Q: What is the target?

A: A DUF2490 domain-containing protein from Pseudomonadota, possibly a single domain of it.

Q: Here is the target sequence: MRFTIYLIFIFVIFTEFTYARPVSYPGGWTVMLKNDGNTNRMHTHFSPTHKLSLGYNLEYWHDEEFMFNSLQVNNLLKRWNEKNSQANFYLKSGIGLAYSDKFEFDGEIKLSAFTGISYDWENRSYFIKYQNRYTDAGKIYDAFMQSIIFGVAPYEGDFGDLHTWLMLKIEHKPENKENFEVTPLFRFFKNVHLFELGLNDRGKFLFNYFIRF

And the starting minibinder: SAREEFLDALRELIDMLESDDTVDDEEIFEAMEELRDEYEEARKEFSSEDAERFEEQFEFVMEEADMLSFGQLGTLDTLYERAERLYELIRRSQ

This is the structural model for those sequences.
Amino acid sequence: MRFTIYLIFIFVIFTEFTYARPVSYPGGWTVMLKNDGNTNRMHTHFSPTHKLSLGYNLEYWHDEEFMFNSLQVNNLLKRWNEKNSQANFYLKSGIGLAYSDKFEFDGEIKLSAFTGISYDWENRSYFIKYQNRYTDAGKIYDAFMQSIIFGVAPYEGDFGDLHTWLMLKIEHKPENKENFEVTPLFRFFKNVHLFELGLNDRGKFLFNYFIRF
Amino acid sequence: SAREEFLDALRELIDMLESDDTVDDEEIFEAMEELRDEYEEARKEFSSEDAERFEEQFEFVMEEADMLSFGQLGTLDTLYERAERLYELIRRSQ
Repeated sequence: MRFTIYLIFIFVIFTEFTYARPVSYPGGWTVMLKNDGNTNRMHTHFSPTHKLSLGYNLEYWHDEEFMFNSLQVNNLLKRWNEKNSQANFYLKSGIGLAYSDKFEFDGEIKLSAFTGISYDWENRSYFIKYQNRYTDAGKIYDAFMQSIIFGVAPYEGDFGDLHTWLMLKIEHKPENKENFEVTPLFRFFKNVHLFELGLNDRGKFLFNYFIRF
Repeated sequence: SAREEFLDALRELIDMLESDDTVDDEEIFEAMEELRDEYEEARKEFSSEDAERFEEQFEFVMEEADMLSFGQLGTLDTLYERAERLYELIRRSQ
């Protein structure tokens, strides 16, 4: 009874706006639904400390025709707070199982690992994020990818308002024949909810939804 | 006194914010934890009327510190302003 009351009280106190980050406040849960032109993802993580989160990923990759389930650790290596801006540096690593029912793989399950970094900087008007990831899933998938996102807020919102970002994502997969992808997108967030909607340069939609508890 | 220990912890935060252009999340988080502990002891010394005023201003400080520590949209300038306001409010009420 007292534990339940504390959980309710903590939940009420932390009903502030937040957008999804690799690590959140201690005891926080995050759910991310990510859908772009190639992948569908569900990511859930729990942050036992302000520097670490433990996550689970469920992914389907349409072009590569495989499913990937993984456990992930997100480490906040450094956060720089300046007068009107913040920068963040994360290490992300995971292990998991990749499965493909393509004929050449005949339903094989491969032990997989990935590691990567992300760096972001933002103020109330501008945002930039770089991230990369190397994934080894044996013959199913073995590749590097990286991306950069630029953003501008067309207006400054007050605490609790609907916030809008105009963003441009550039993704690079050097092993692919068509190795760049450009996606203009909008981000809207209010309180614990964040939506992203975009259309890439191949005519495919991006739709993301993130929520924090 | 517990009141003076809280004011000392709050002064330490204010001094850190004045001296550094960049403060990392661990420094903010540790200051926040110390402020919480000292505040819980200090509020036992407050009158009920003072406690209500101080609690509101303390929550503003902790909210901004949380935003900075947990990657929400906080700023050092806002934290400094809120910490100074709380410090002066308590100091003047003696």

What is the site like?

A: It spans target strands and loops, mixing basic residues such as K51, R79 and K83 with aromatic ones such as Y25, H50 and F159. All structures and outcomes here come from a computational model, so they are plausible predictions that remain unverified by measurement.

Q: The first trial makes the binder replacements D20->E in a loop and F70->E in helix 3. The starting design has no reliable placement on the target, so their contacts are unknown. Is this likely to strengthen binding?

A: No, the prediction is weaker binding. The variant has no reliable placement either, so contacts offer no explanation. The starting design remains the parent sequence.

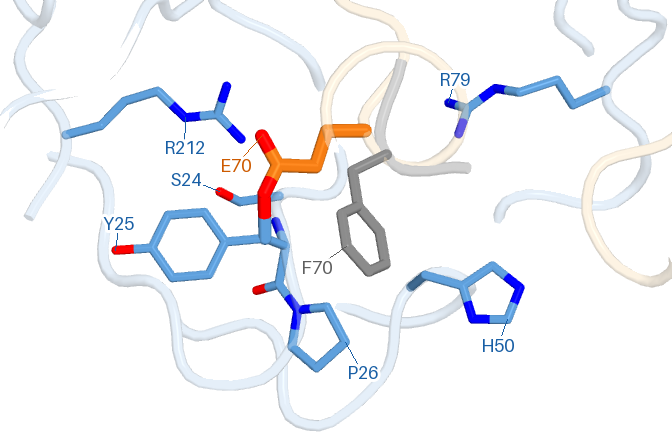
Binder replacement F70->E near target Y25, P26 and H50, with the old side chain gray, the new one orange and target residues blue. These views use one predicted model apiece and draw its polar contacts as dashes; a bond that most other predictions lack is treated as absent in the text.

Q: Is binding lost with E26->D in helix 2 plus F70->Q?

A: Yes, predicted binding declines, with the position still uncertain. Both trials remove F70, hinting that its ring matters, though neither isolates it.

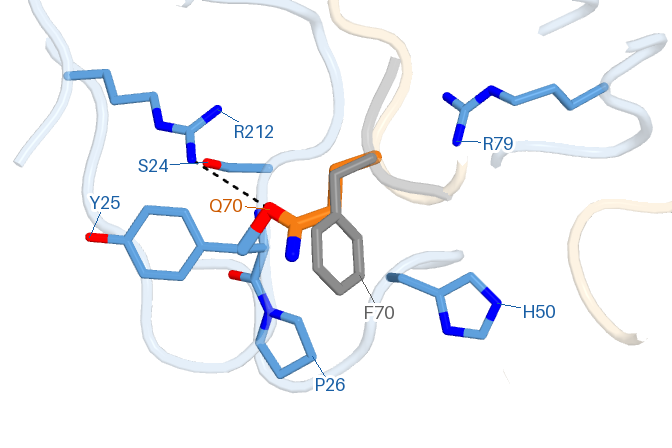
Binder F70->Q near target Y25, P26 and H50.

Q: True or false: the loop replacements L73->N and T75->E would outperform the parent sequence.

A: False, the two are predicted to roughly tie. Making this loop more polar yields no dependable docking, and the parent stays.

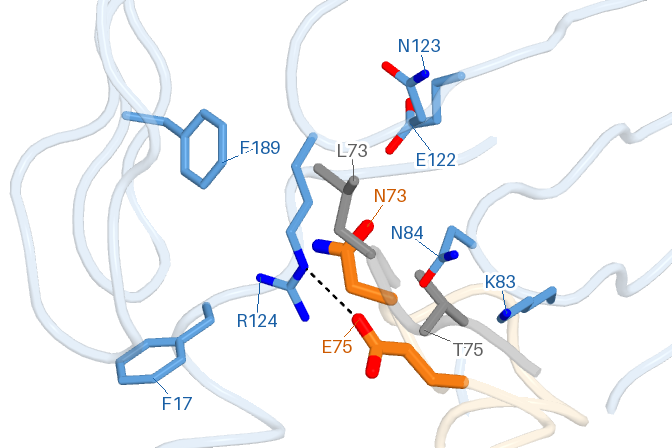
Binder L73->N and T75->E near target K83, N84 and R124.

Q: Briefly: D24->Y and D25->N, at the start of helix 2, and binding?

A: Essentially no predicted effect. Removing these two negative charges leaves the binder's position unresolved, and neither replacement is kept.

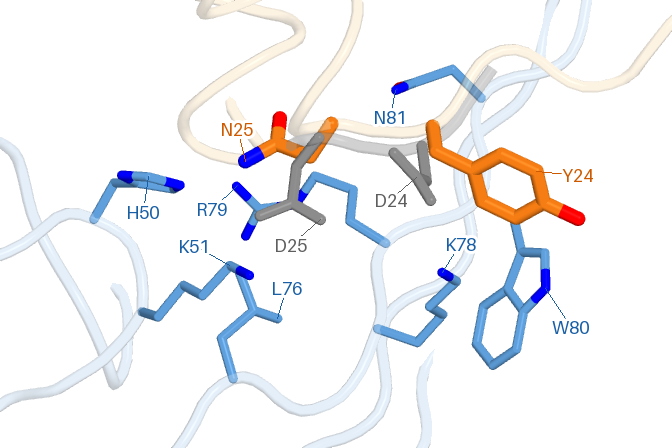
Binder D24->Y and D25->N near target H50, R79 and N81.

Q: Would S69->L in helix 3 with D77->S in helix 4 be preferred over the parent?

A: Yes, it is predicted to bind better, and it becomes the parent. The binder now settles into place. Its L69 backbone hydrogen-bonds to target R79, while S77 bonds to target N84 and the K83 backbone, including a backbone-to-backbone link. A small hydroxyl side chain may suit that close approach, but the credit belongs to the pair.

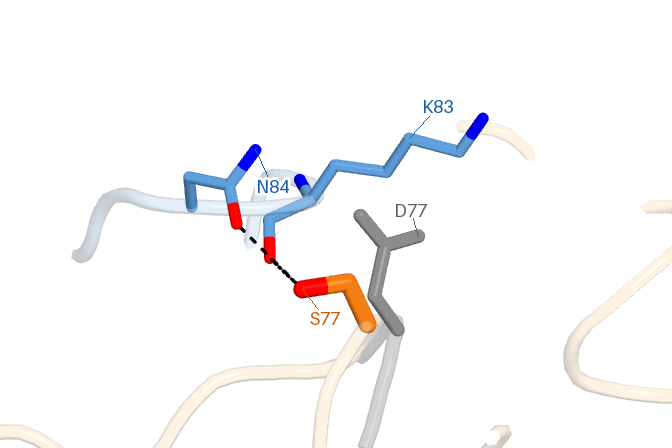
Binder D77->S near target K83 and N84.

Q: Binder D21 has no lasting contact, and E63 grazes target F159. Are D21->I and E63->Q likely to be harmful?

A: No, they are predicted to be neutral. Q63 rests against F159, while I21 makes no stable contact. Binder F29 gains packing on target P26, and binder L73 on H163 and F189. The extra packing brings no evident advantage, so the parent stays.

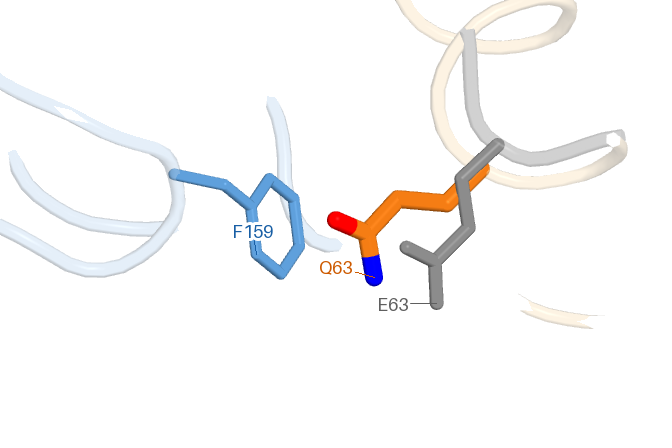
Binder E63->Q near target F159.

Q: Binder E18 has no regular partner, while F29 in helix 2 lies against target H50. Are E18->D and F29->I likely to strengthen binding?

A: Yes, the model predicts so, and both are kept. D18 remains unpartnered and I29 only brushes H50, but binder D25 gains a hydrogen bond to H50 while giving up packing on R79. Binder T22 and E64 now meet target N81 and F159, respectively. Removing the ring may make room for D25, though the replacements are not separated.

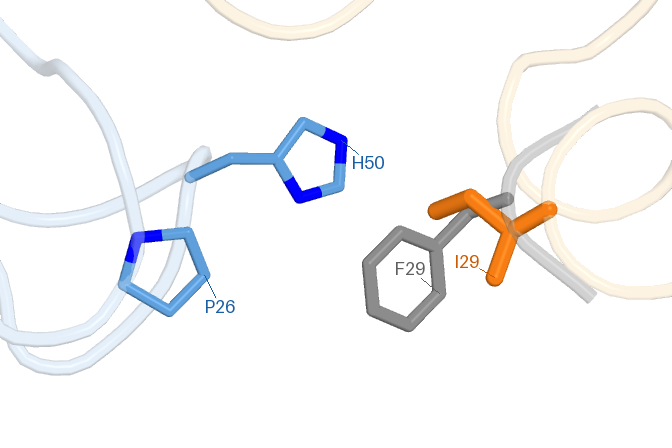
Binder F29->I near target P26 and H50.

Q: Binder L17 skims target K83, and E64 forms a salt bridge with R124 and packs against F159. Is binding lost with L17->V and E64->D?

A: No, it is predicted to be preserved. V17 loses contact, and the shorter D64 keeps F159 but loses the bridge. Binder L73 picks up H163 as T22 leaves N81. The bridge appears dispensable, but the parent is unchanged.

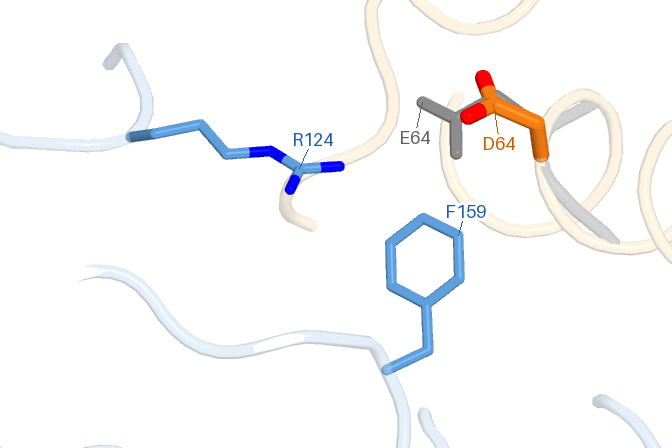
Binder E64->D near target R124 and F159.

Q: Binder L68, in helix 3, hydrogen-bonds through its backbone to target Q86. True or false: L68->I would outperform the parent.

A: True, it is predicted to, and it is carried forward. The same bond persists, so contacts do not explain the gain. Isoleucine branches closer to the backbone and may fit this spot better.

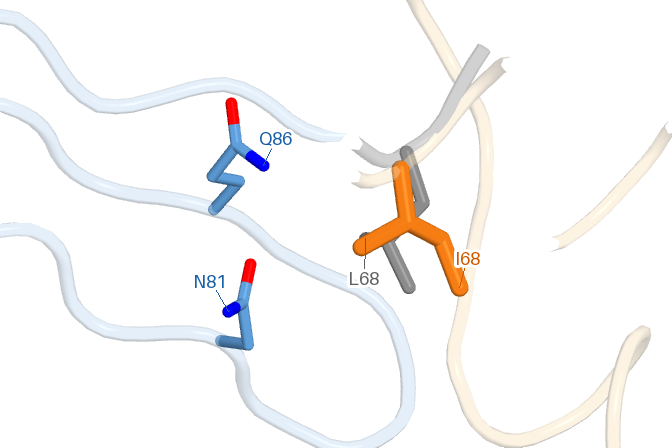
Binder L68->I near target N81 and Q86.

Q: Binder E26 forms a salt bridge with target K51, and I68 bonds to Q86. Briefly: E26->Q with I68->V, and binding?

A: They impair predicted binding severely and are dropped. Uncharged Q26 loses K51. V68 has backbone bonds to R79 and Q86, binder D20 gains a bridge to K83, and D25 packs against R79. The lost charge pair is a plausible cause, but valine's smaller size could also contribute.

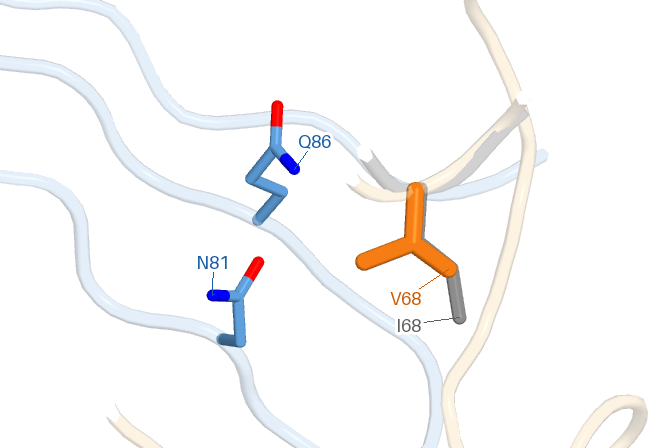
Binder I68->V near target N81 and Q86.

Q: Binder T22 sits against target E82, and the L69 backbone bonds to R79. Would T22->I with L69->Y be preferred over the parent?

A: No, the parent is predicted to bind far better. I22 adds contact with W80, and Y69 reaches Y25 while keeping its backbone bond. However, the binder shifts, and its Q72 loses packing on target Y19 and hydrogen bonds to R21 and E122. The bulky tyrosine may push that loop out of position.

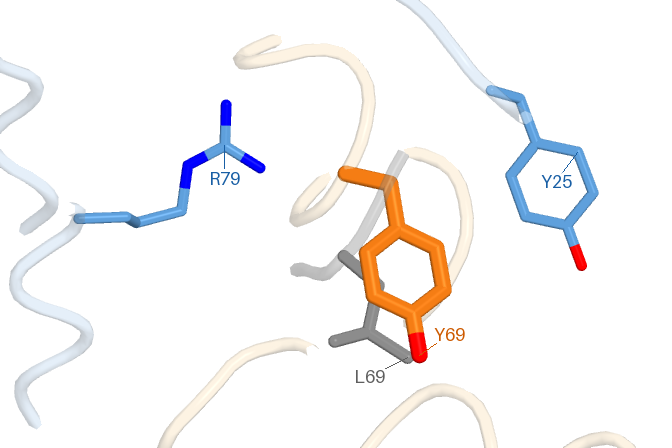
Binder L69->Y near target Y25 and R79.

Q: Binder I68 has its Q86 bond, and T78 in helix 4 just reaches target R124. Are I68->Q and T78->D likely to be harmful?

A: Yes, they are predicted to be harmful and are discarded. Yet Q68 keeps its bond and adds one to N81, D78 forms a salt bridge with R124, and binder D20 and L73 gain K83 and H163. Burying polar groups may cost more than these contacts repay.

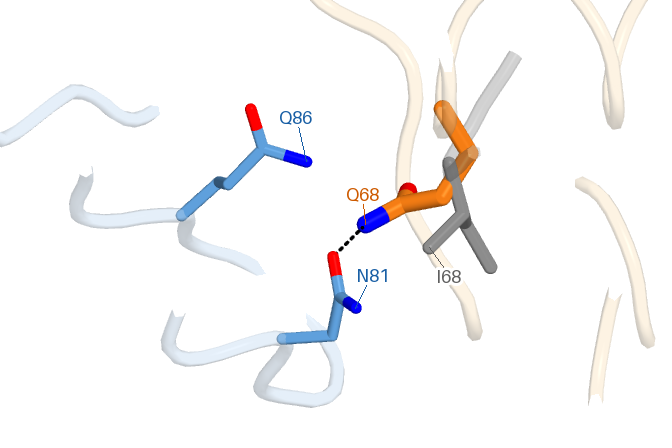
Binder I68->Q near target N81 and Q86.

Q: Binder D25 hydrogen-bonds to target H50 and N81, packs against H50 and forms a salt bridge with R79. The backbone of loop residue G71 bonds to target R21. Are D25->Q and G71->L likely to strengthen binding?

A: No, they are predicted to weaken it greatly. Q25 still touches all three partners but loses the bridge and the H50 bond. L71 loses R21 and merely grazes R212. The binder moves, and its Q72 leaves Y19 and R21, despite new contacts from T22 and I29. Either the missing charge or crowding at the former glycine could be responsible.

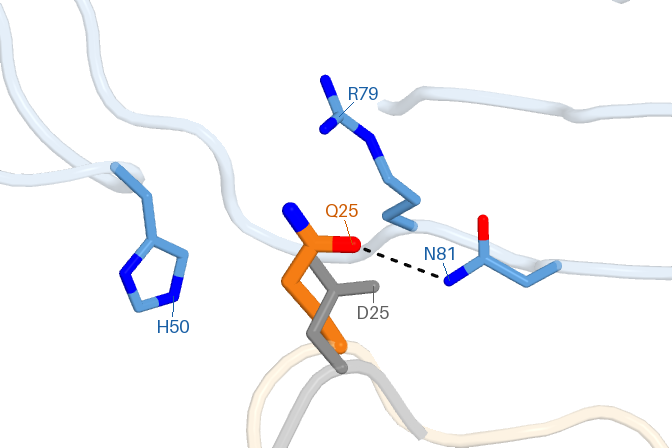
Binder D25->Q near target H50, R79 and N81.

Q: Binder F70 nestles against target Y25, P26 and H50. Is binding lost with F70->Q alone?

A: Yes, predicted binding declines. Q70 retains only Y25 and the binder shifts. Its D25 gains packing on R79, but Q72 loses its R21 and E122 bonds, and L73 leaves R124. Phenylalanine probably covers this patch of rings as a flexible, polar side chain cannot, so it stays.

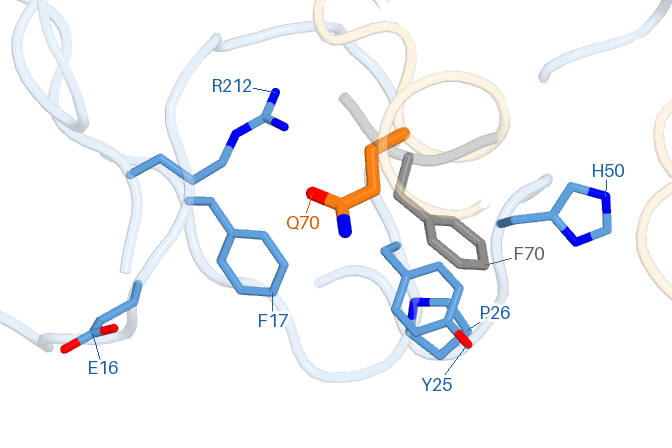
Binder F70->Q near target Y25, P26 and H50.

Q: Binder D25 holds target H50, R79 and N81, while nearby I28 lightly touches N81. True or false: D25->H with I28->F would outperform the parent.

A: False, it is predicted to underperform by a wide margin, and no reliable placement remains. Losing the acid beside R79, crowding from two rings, or both may be the cause.

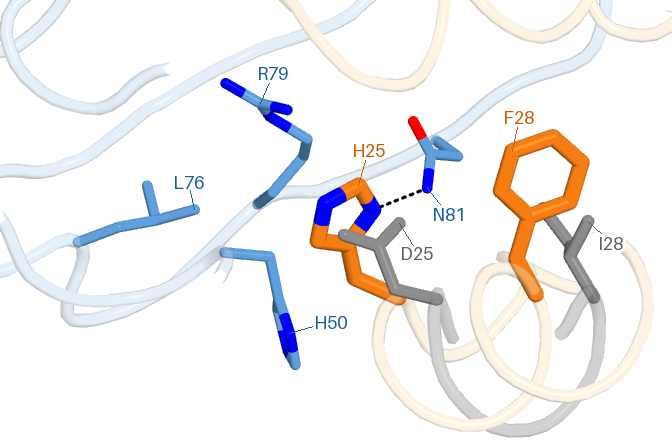
Binder D25->H and I28->F near target H50, R79 and N81.

Q: Binder T22 rests on target E82. Briefly: T22->L and binding?

A: Little or no predicted effect, so T22 stays. L22 touches W80 and E82, and binder D20 bridges to K83. Since I22 makes the same contacts as L22, tyrosine 69 looks the likelier cause of that earlier pair's decline.

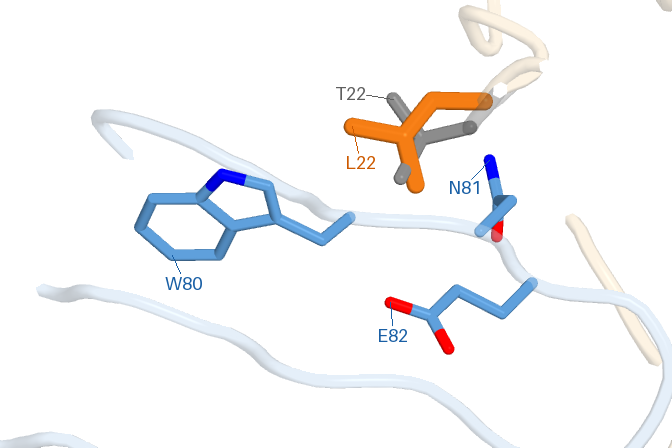
Binder T22->L near target W80, N81 and E82.

Q: Binder S1 and S19 lie in loops without lasting target contacts. Would S1->G with S19->T be preferred over the parent?

A: Yes, it is predicted to bind better, and both are kept. G1 stays free and T19 brushes K83. The binder shifts, its D20 bridging to K83 and T22 meeting W80, while L73 leaves R124. T19 may help position its loop, but that bridge also appears in neutral and poorer variants, so the reason is uncertain.

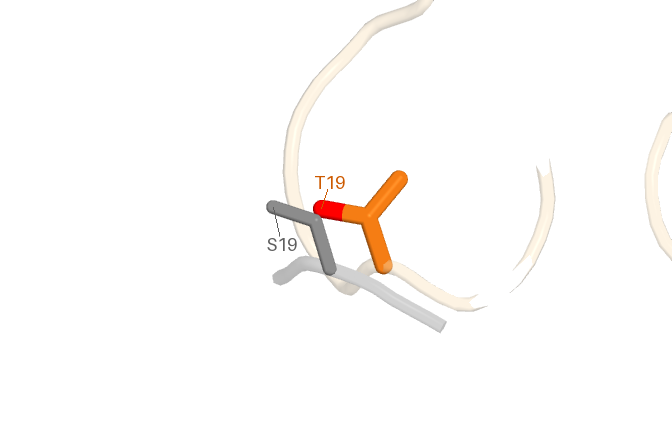
Binder S19->T, with no target residue close enough to be drawn.

Q: Which design is best overall?

A: That last variant, with a confidently modelled interface and far better predicted binding than the start. It carries S1->G, E18->D, S19->T, F29->I, L68->I, S69->L and D77->S.

Its sequence is: GAREEFLDALRELIDMLDTDDTVDDEEIIEAMEELRDEYEEARKEFSSEDAERFEEQFEFVMEEADMILFGQLGTLSTLYERAERLYELIRRSQ

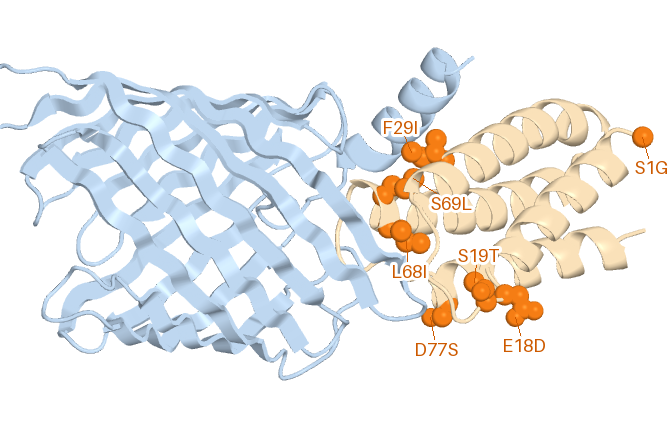
The final complex, with the target pale blue, the binder pale orange and side chains that differ from the start as orange spheres.

Q: What does this target want from a binder?

A: The predictions favor backbone hydrogen bonding along target R79 to Q86, supplied by binder V23, I68, L69, L76 and S77, with isoleucine at 68, leucine at 69 and a small serine at 77. They favor acids at binder 25 and 26, facing target R79 and K51, and phenylalanine at 70 against Y25, P26 and H50. Glycine at 71 appears to suit the loop that presents Q72 to target Y19, R21 and E122. Of these side chains, only I68 and F70 are supported by single replacements.

The predictions discourage a polar residue at 70 and, less certainly, neutralizing 25 or 26, putting valine or glutamine at 68, or adding bulk at 28, 69 or 71. Extra contacts alone, including a salt bridge to target R124, do not reliably improve predicted binding.